# Fitting an antibody to an HxlR-family regulator

The target is an HxlR-family transcriptional regulator from Methanocaldococcaceae: MENLLKLLAKKHVKEILQYLDTHGEVHFGQLHKDLNIHKGTLGNILDELVESEILNKRREETDALLPKTYYSLTNFGKRVLMVYKLCNALKKEDDTPIKIIYGDKVIASSY

The starting binder is an antibody Fv, with heavy and light variable domains: VH: EVQLQQSGAELVRPGALVKLSCKASGFDFRNNLIHWVKQRPEQGLEWIGWIRPRDSATIYDPRFRGKASITADTSSNTAYLQLSSLTSEDAAVYYCATVLFIEGILYLYWGQGTTLTVSA VL: DIQMTQSPSSLFASLGGKVTITCKASQDISDDLAWFQHKPGKGPRLLIHYTDTLQPGIPSRFSGSGSGRDYSFSISNLEPEDIATYYCLQYYTGSTFGGGTKLEIK

In silico complex, binder last:
């Protein structure tokens, strides 16, 4: 758990996860182009996200000698995006209560 | 150990047909692609296409459609490259290859090559 | 069809030196570019894929760079074992090898 928060705080990670949430499964080259992240840096971050089970990595048999690589969010990765949403909610300067619901139970409340 | 063992050198006449073989061992032949690559000294390397042995799906480079036919026999773990209507342009060394992922790492394995000579 | 123009066609260099080989694609290939070393009697050895990702066991004196249509491959601290023909390969759509570069070393 401690390692998860450190990973989610790394540069580019939020941007990558939000992009994949919006676009679904995306080719490495498209991620590089659209996010304008240095290719070596992007590759290292994507590999770390795959090791943490936040992303799936799929290799597709193509019309070529070498396969292409695609990335997508796992079910866990989609859930992990809620960390960023919670952070945004915590930063709001109003009296709105924050409740964390797991299944049908409130497990945490700001009040 | 991953191995691709190719058939021996061939000497054929123009207009003939030849079938080259590539026997696989040490990996899951059915579920991994077998590629073919043509090598000529002055023209370099050309990718011909691949076959997926489990269902015989193929893809060819457009330059080789009508020239090359790739097949596979899963009972003998052997892929084949058939070349038709041979000309001097078909004289080359032909390689088979496979791409494997071992512990998430991409590896490319090659056969030893088969020399095809076309003479009158 | 994507065409690959590889330069130069041959190189002559000294041991311990550095050489650079370039490949230009006829269109943007989104970094789907590989570099191969080919020696007689063997299949082409994959050195680099995705423009700059070294294969396991390939020394760091080999490197790749580039983007879009323009790609480069370099070998530093040249050794006698580096005598070979080198090819780029695009695999963005289909597969097209460059024309090759024959490297000779004194």
């Amino acid at each position: 758990m401690e390692n998860l928060l450190k990973l989610l705080a790394k540069k580019h990670v939020k941007e990558i996860l939000q992009y994949l949430d919006t676009h679904g499964e995306v080719h490495f080259g498209q991620l590089h182009k659209d996010l304008n992240i240095h290719k070596g840096t992007l590759g290292n971050i994507l590999d770390e996200l795959v090791e943490s089970e936040i992303l799936n990595k799929r290799r597709e048999e193509t019309d070529a000698l070498l396969p292409k690589t695609y990335y997508s969010l796992t079910n866990f990765g989609k859930r992990v995006l809620m960390v960023y949403k919670l952070c945004n909610a915590l930063k709001k300067e109003d009296d709105t209560p924050i409740k964390i619901i797991y299944g049908d139970k409130v497990i945490a409340s700001s009040y | 150990e991953v191995q691709l063992q190719q058939s021996g050198a061939e000497l054929v006449r123009p207009g003939a047909l030849v079938k080259l073989s590539c026997k696989a061992s040490g990996f899951d032949f059915r579920n991994n692609l077998i590629h073919w690559v043509k090598q000529r000294p002055e023209q370099g390397l050309e990718w011909i296409g691949w076959i997926r042995p489990r269902d015989s799906a193929t893809i060819y480079d457009p330059r080789f459609r009508g020239k090359a036919s790739i097949t596979a026999d899963t009972s003998s773990n052997t892929a084949y490259l058939q070349l038709s209507s041979l000309t001097s342009e078909d004289a080359a060394v032909y390689y088979c290859a496979t791409v494997l992922f071992i512990e998430g790492i991409l590896y490319l394995y090659w056969g030893q090559g088969t020399t095809l000579t076309v003479s009158a | 069809d994507i065409q690959m123009t590889q330069s130069p066609s041959s190189l002559f260099a000294s041991l311990g030196g550095k050489v650079t080989i370039t490949c230009k694609a006829s269109q943007d290939i989104s970094d789907d570019l590989a570099w191969f070393q080919h020696k007689p009697g063997k299949g082409p050895r994959l050195l680099i894929h995705y423009t700059d990702t070294l294969q396991p066991g390939i020394p760091s004196r080999f490197s790749g760079s580039g983007s879009g249509r323009d790609y480069s491959f370099s070998i530093s601290n040249l050794e006698p074992e580096d005598i070979a023909t080198y090819y780029c390969l695009q695999y963005y759509t289909g597969s097209t090898f460059g024309g090759g570069t024959k490297l000779e070393i004194k």

The site includes a target loop running from E61 to P67, flanked by the strand residues R59 and K68. Nearby, target H27 leads into a helical surface carrying F28, G29, Q30, H32, K33 and K39. The heavy chain meets the loop and R59, while the light chain reaches from the loop to the helices. Numbering is sequential along each chain.

All structures and effects here are computed, and none has been checked at the bench. Each mutant is compared with the parent sequence, meaning the best design so far.

## The loop and its surroundings

Would light S30T/G94L count as affinity maturation? No, predicted affinity stays flat. Light position 30 trades a hydrogen bond with target K33 for contact with G29. Light L94 keeps its backbone hydrogen bond to target D63 and also rests against that residue. Elsewhere, light D31 gains a hydrogen bond to target H32, and light D32 meets target K68. The added contacts bring no clear benefit, so neither mutation is kept.

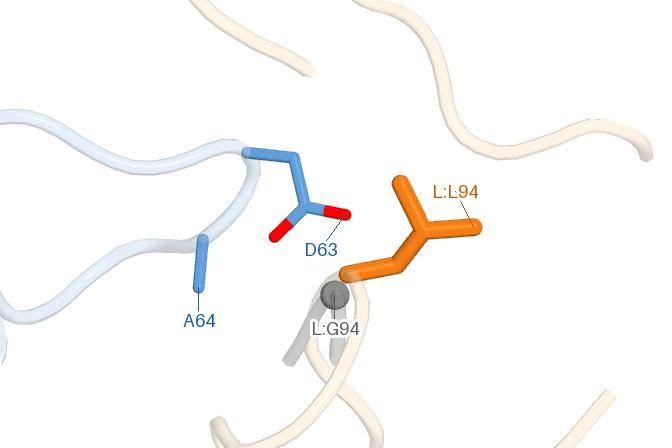
Light G94L beside target D63 and A64, with the old side chain gray, the new one orange and the target's residues blue. Throughout, dashed lines are the polar contacts of just the one model drawn; some don't hold up in repeat predictions, and the text doesn't count them.

Does heavy G104S do anything to binding at all? Not really, it is predicted to be neutral. This CDR-H3 residue hydrogen bonds to target R59 through its backbone, which serine can offer as readily as glycine. The parent sequence stays.

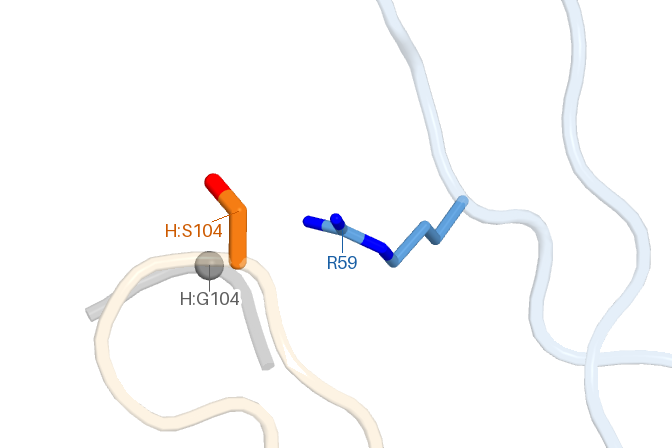
Heavy G104S beside target R59.

Does heavy L33N/light Y92E weaken or strengthen binding? Neither, modelled binding is steady, and the pair is set aside. Heavy N33 hydrogen bonds to target E61, where leucine simply made contact. Light E92 replaces a backbone hydrogen bond to target K68 with a salt bridge, but light D31 loses its bridge to target K39. These exchanges may roughly cancel.

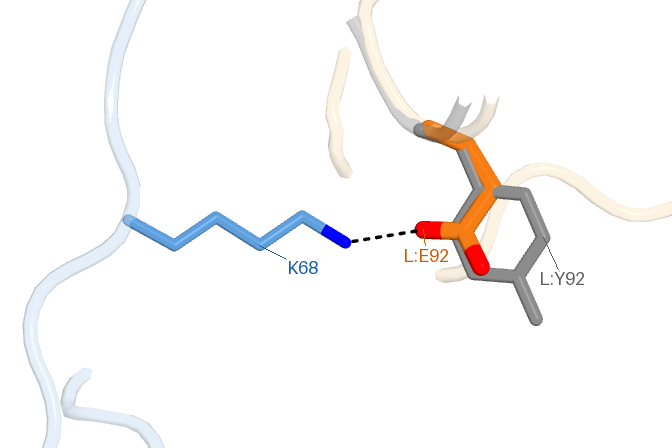
Light Y92E near target K68, with the old binder laid onto the new pose.

Tighter or looser after heavy F101H/light D31Y? Neither, according to the prediction. Heavy H101 lies against target R59 and P67 as phenylalanine did, one ring replacing another. Light position 31 gives up its contact and salt bridge with target K39, and the tyrosine instead touches and hydrogen bonds to target H32. Light D32 also gains a hydrogen bond to target H27. It looks like an even trade, and the parent sequence stands.

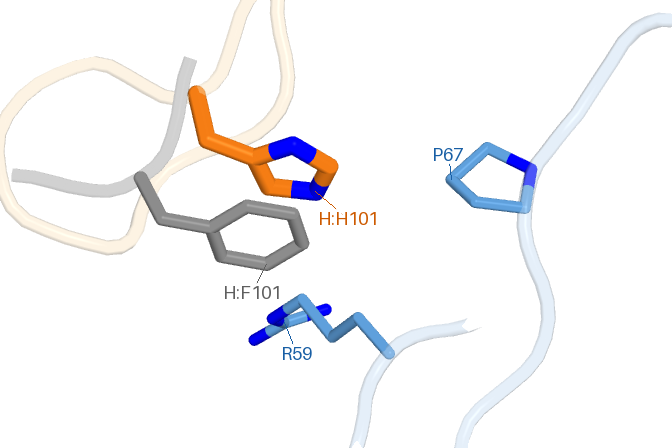
Heavy F101H beside target R59 and P67.

If we introduce heavy L33P, should we expect the binder to improve? No, expect no meaningful change. Proline touches target E61 just as leucine does, and heavy W50 now touches it too. This CDR-H1 position seems tolerant of shape, though leucine stays in the parent sequence.

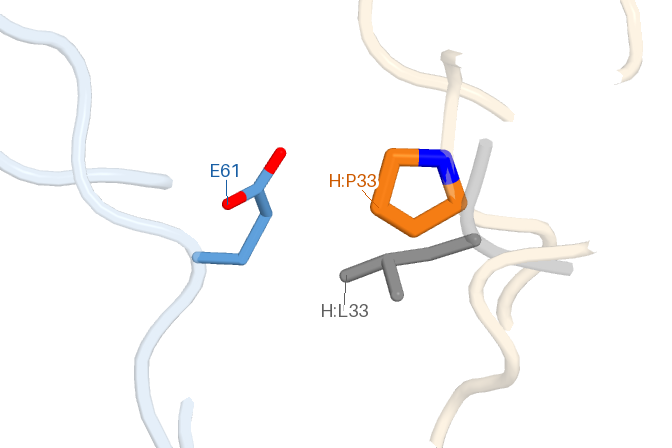
Heavy L33P beside target E61.

## The helical surface and the P67 patch

Would heavy L106G/light S30W mature affinity? No, it erodes predicted affinity and is dropped. In the parent sequence, heavy L106 rests on target P67 and light S30 hydrogen bonds to target K33. The mutant cannot be placed reliably on the target, so we have no new contacts to read. Glycine might remove support and loosen CDR-H3, or tryptophan might be too bulky, but we cannot separate the two.

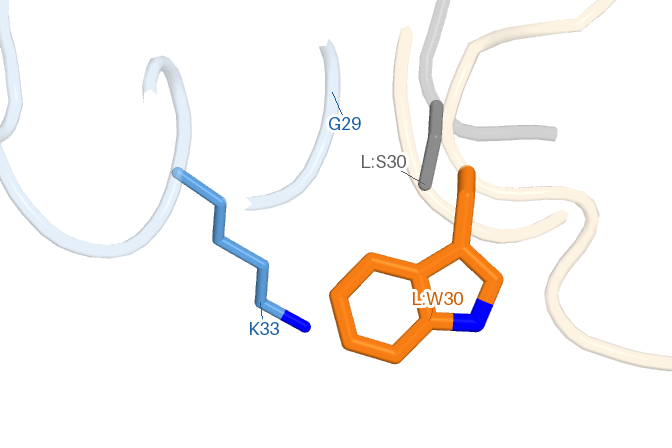
Light S30W near target G29 and K33.

Does light S30L do anything to binding? Yes, it strengthens predicted binding, and this mutant becomes the parent sequence. Serine's hydrogen bond to target K33 gives way to a leucine lying across G29, Q30 and K33. Glycine leaves room on a helix surface, and glutamine and lysine have nonpolar stems, so better coverage plausibly explains the gain. The neighbours adjust too: light D31 exchanges its salt bridge with target K39 for a hydrogen bond to target H32, and light D32 bonds to target H27.

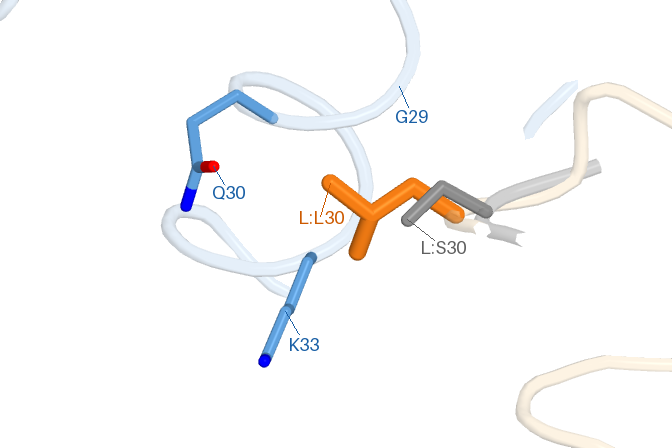
Light S30L beside target G29, Q30 and K33.

Does heavy F101Y weaken or strengthen the interaction? Neither, it holds steady in the model. The ring still sits against target R59 and P67, and the added hydroxyl finds no new partner on the target. Phenylalanine stays.

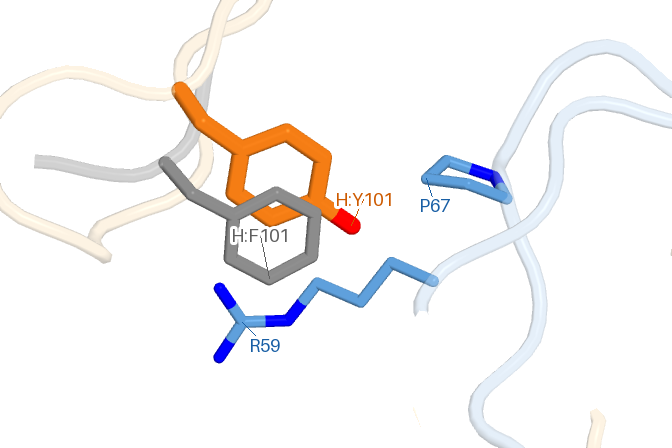
Heavy F101Y beside target R59 and P67.

Is binding tighter or looser after light L30F? Neither, really, as computed. Phenylalanine covers the same target residues as leucine: G29, Q30 and K33. Leucine apparently supplies enough nonpolar surface already, and it is retained.

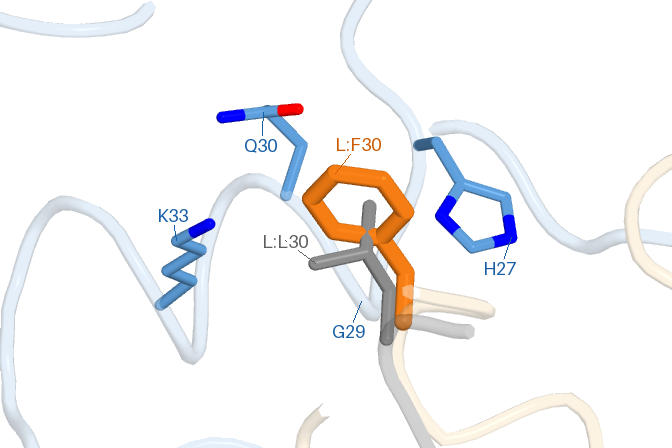
Light L30F among target H27, G29, Q30 and K33.

Should we expect improvement from heavy L33Y/light D31L? Yes, improvement is predicted, and both mutations enter the parent sequence. Heavy Y33 keeps the contact with target E61. Light L31 loses aspartate's hydrogen bond to target H32 but nestles against F28, H32 and K39, while light D52 gains contact with target K39. Two rings and a lysine stem should suit leucine, although this mutant cannot tell us which mutation deserves the credit.

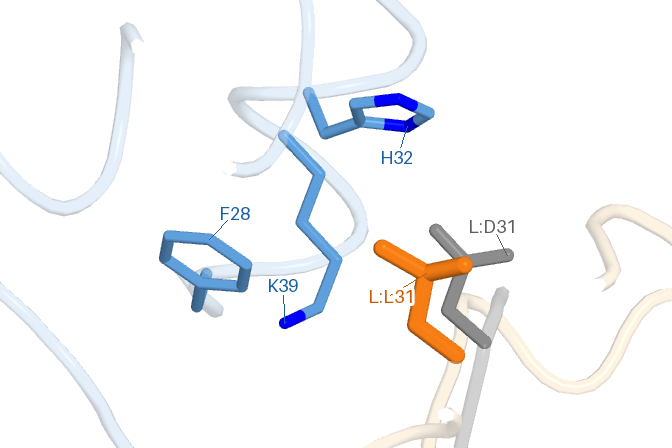
Light D31L among target F28, H32 and K39.

## The flanking strands

Would heavy G104S be affinity-maturing in this new background? No, computed affinity is level again. Glycine now only grazes target R59, and serine restores the backbone hydrogen bond. That bond apparently adds little, and the mutation is left out.

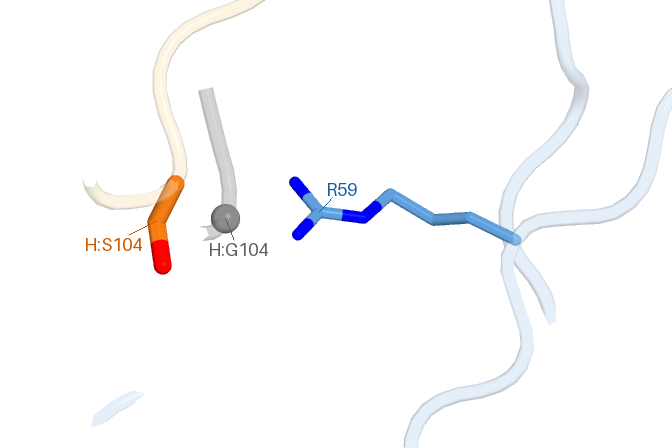
Heavy G104S next to target R59.

Does heavy Y33L/light D32F affect binding at all? Yes, it weakens predicted binding and is discarded. Heavy position 33 touches target E61 either way. Light F32 contacts target H27, G29 and K68, but lacks aspartate's hydrogen bond to H27. Light L30 also loses touch with target Q30, while light Y91 gains a backbone hydrogen bond to target K68. The ring may cost a useful polar contact and disturb its neighbour, though removing heavy Y33 could also contribute.

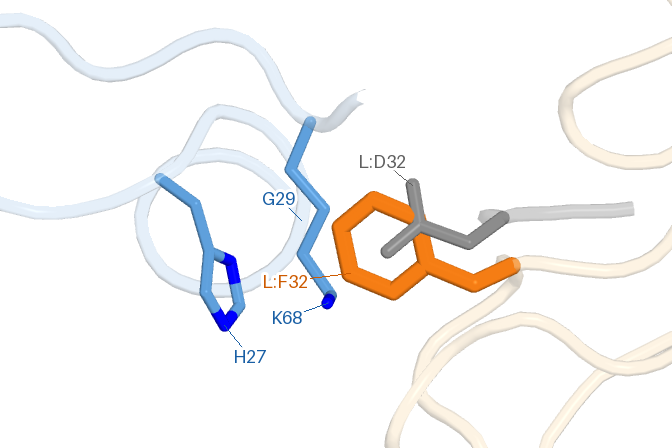
Light D32F among target H27, G29 and K68.

## Target K39 and the loop

Does light D52K weaken or strengthen binding? It weakens predicted binding by a large margin, so aspartate stays. In CDR-L2, light D52 lies against target K39 and forms a salt bridge with it. Lysine keeps the contact but brings two positive charges together. Replacing attraction with repulsion is the likely cause.

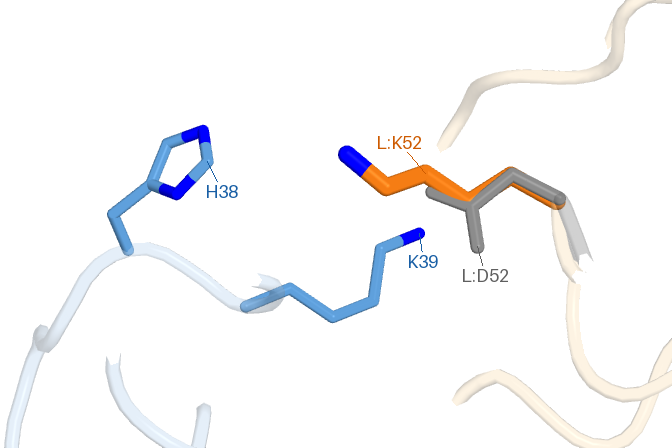
Light D52K near target H38 and K39.

Tighter or looser after light T53D/G94L? Tighter, the model predicts, and both mutations are carried forward. Light T53 scarcely reaches target K39, whereas aspartate gives that lysine a second salt bridge. Light L94 preserves glycine's backbone hydrogen bonds to target D63. Heavy H35 also gains contact with target E61 and a hydrogen bond to the backbone of target L65. The new bridge is an appealing explanation, since the earlier pair containing light G94L changed little, but neither mutation is tested alone.

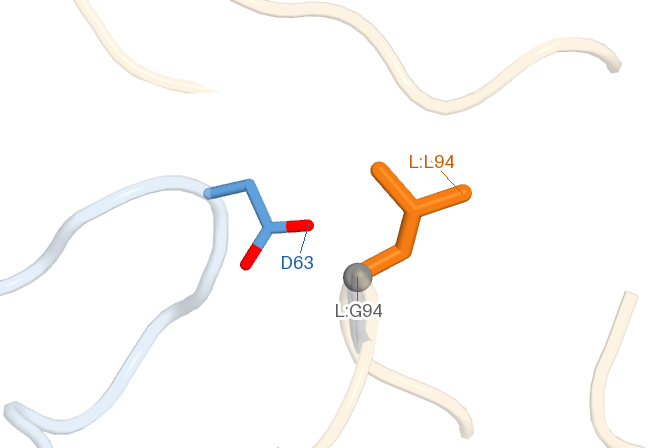
Light G94L beside target D63.

If we introduce heavy F101I, should the binder improve? No, expect much the same binding. Isoleucine maintains the contacts with target R59 and P67, and heavy W50 picks up one with target D63. A ring seems unnecessary here, but with no gain, phenylalanine remains.

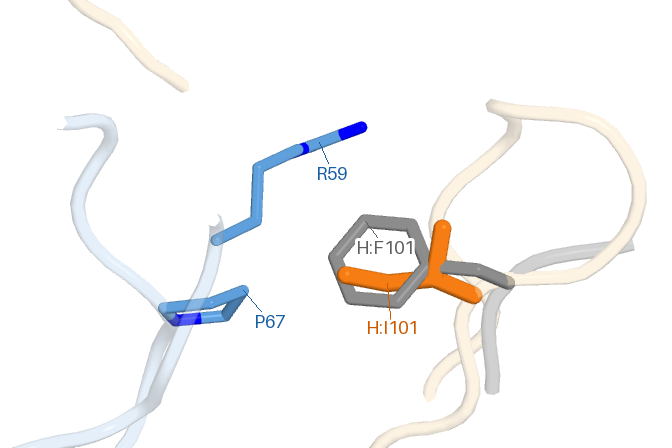
Heavy F101I beside target R59 and P67.

## The whole interface

The best design carries heavy L33Y and light S30L/D31L/T53D/G94L. It is predicted to bind far better than the starting antibody, with a confidently modelled interface.

Its sequence is: VH: EVQLQQSGAELVRPGALVKLSCKASGFDFRNNYIHWVKQRPEQGLEWIGWIRPRDSATIYDPRFRGKASITADTSSNTAYLQLSSLTSEDAAVYYCATVLFIEGILYLYWGQGTTLTVSA VL: DIQMTQSPSSLFASLGGKVTITCKASQDILLDLAWFQHKPGKGPRLLIHYTDDLQPGIPSRFSGSGSGRDYSFSISNLEPEDIATYYCLQYYTLSTFGGGTKLEIK

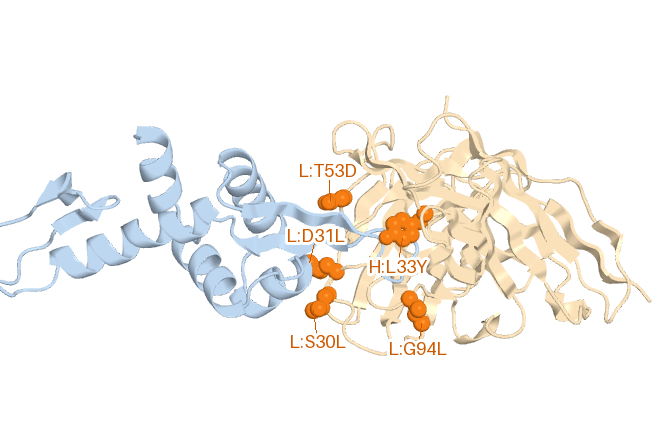
The final complex, with the target pale blue, the binder pale orange and the side chains that differ from the start as orange spheres.

So what does this target want from a binder? On the helical surface, the predictions favor nonpolar side chains. The clearest case is leucine at light 30, over target G29, Q30 and K33, where phenylalanine does about as well. Leucine at light 31, against target H32 and K39, is favored in combination with heavy Y33. Around the charged tip of target K39, the predictions favor acids: light D52, and light D53 as introduced with L94.

The target loop is held largely by aromatic and aliphatic residues. Heavy H35, W47 and W50 and light L46, L89 and Y91 surround target E61 through L66, though none of these binder positions is varied. Heavy V99, F101 and L106 cover target P67, and heavy 101 accepts histidine, tyrosine or isoleucine with little predicted change.

Above all, the predictions argue against a positive charge at light 52, beside target K39. They also disfavor the pairs heavy L106G/light S30W and heavy Y33L/light D32F, so the cautious choice keeps leucine at heavy 106 and light 30, tyrosine at heavy 33, and the aspartate at light 32 that hydrogen bonds to target H27.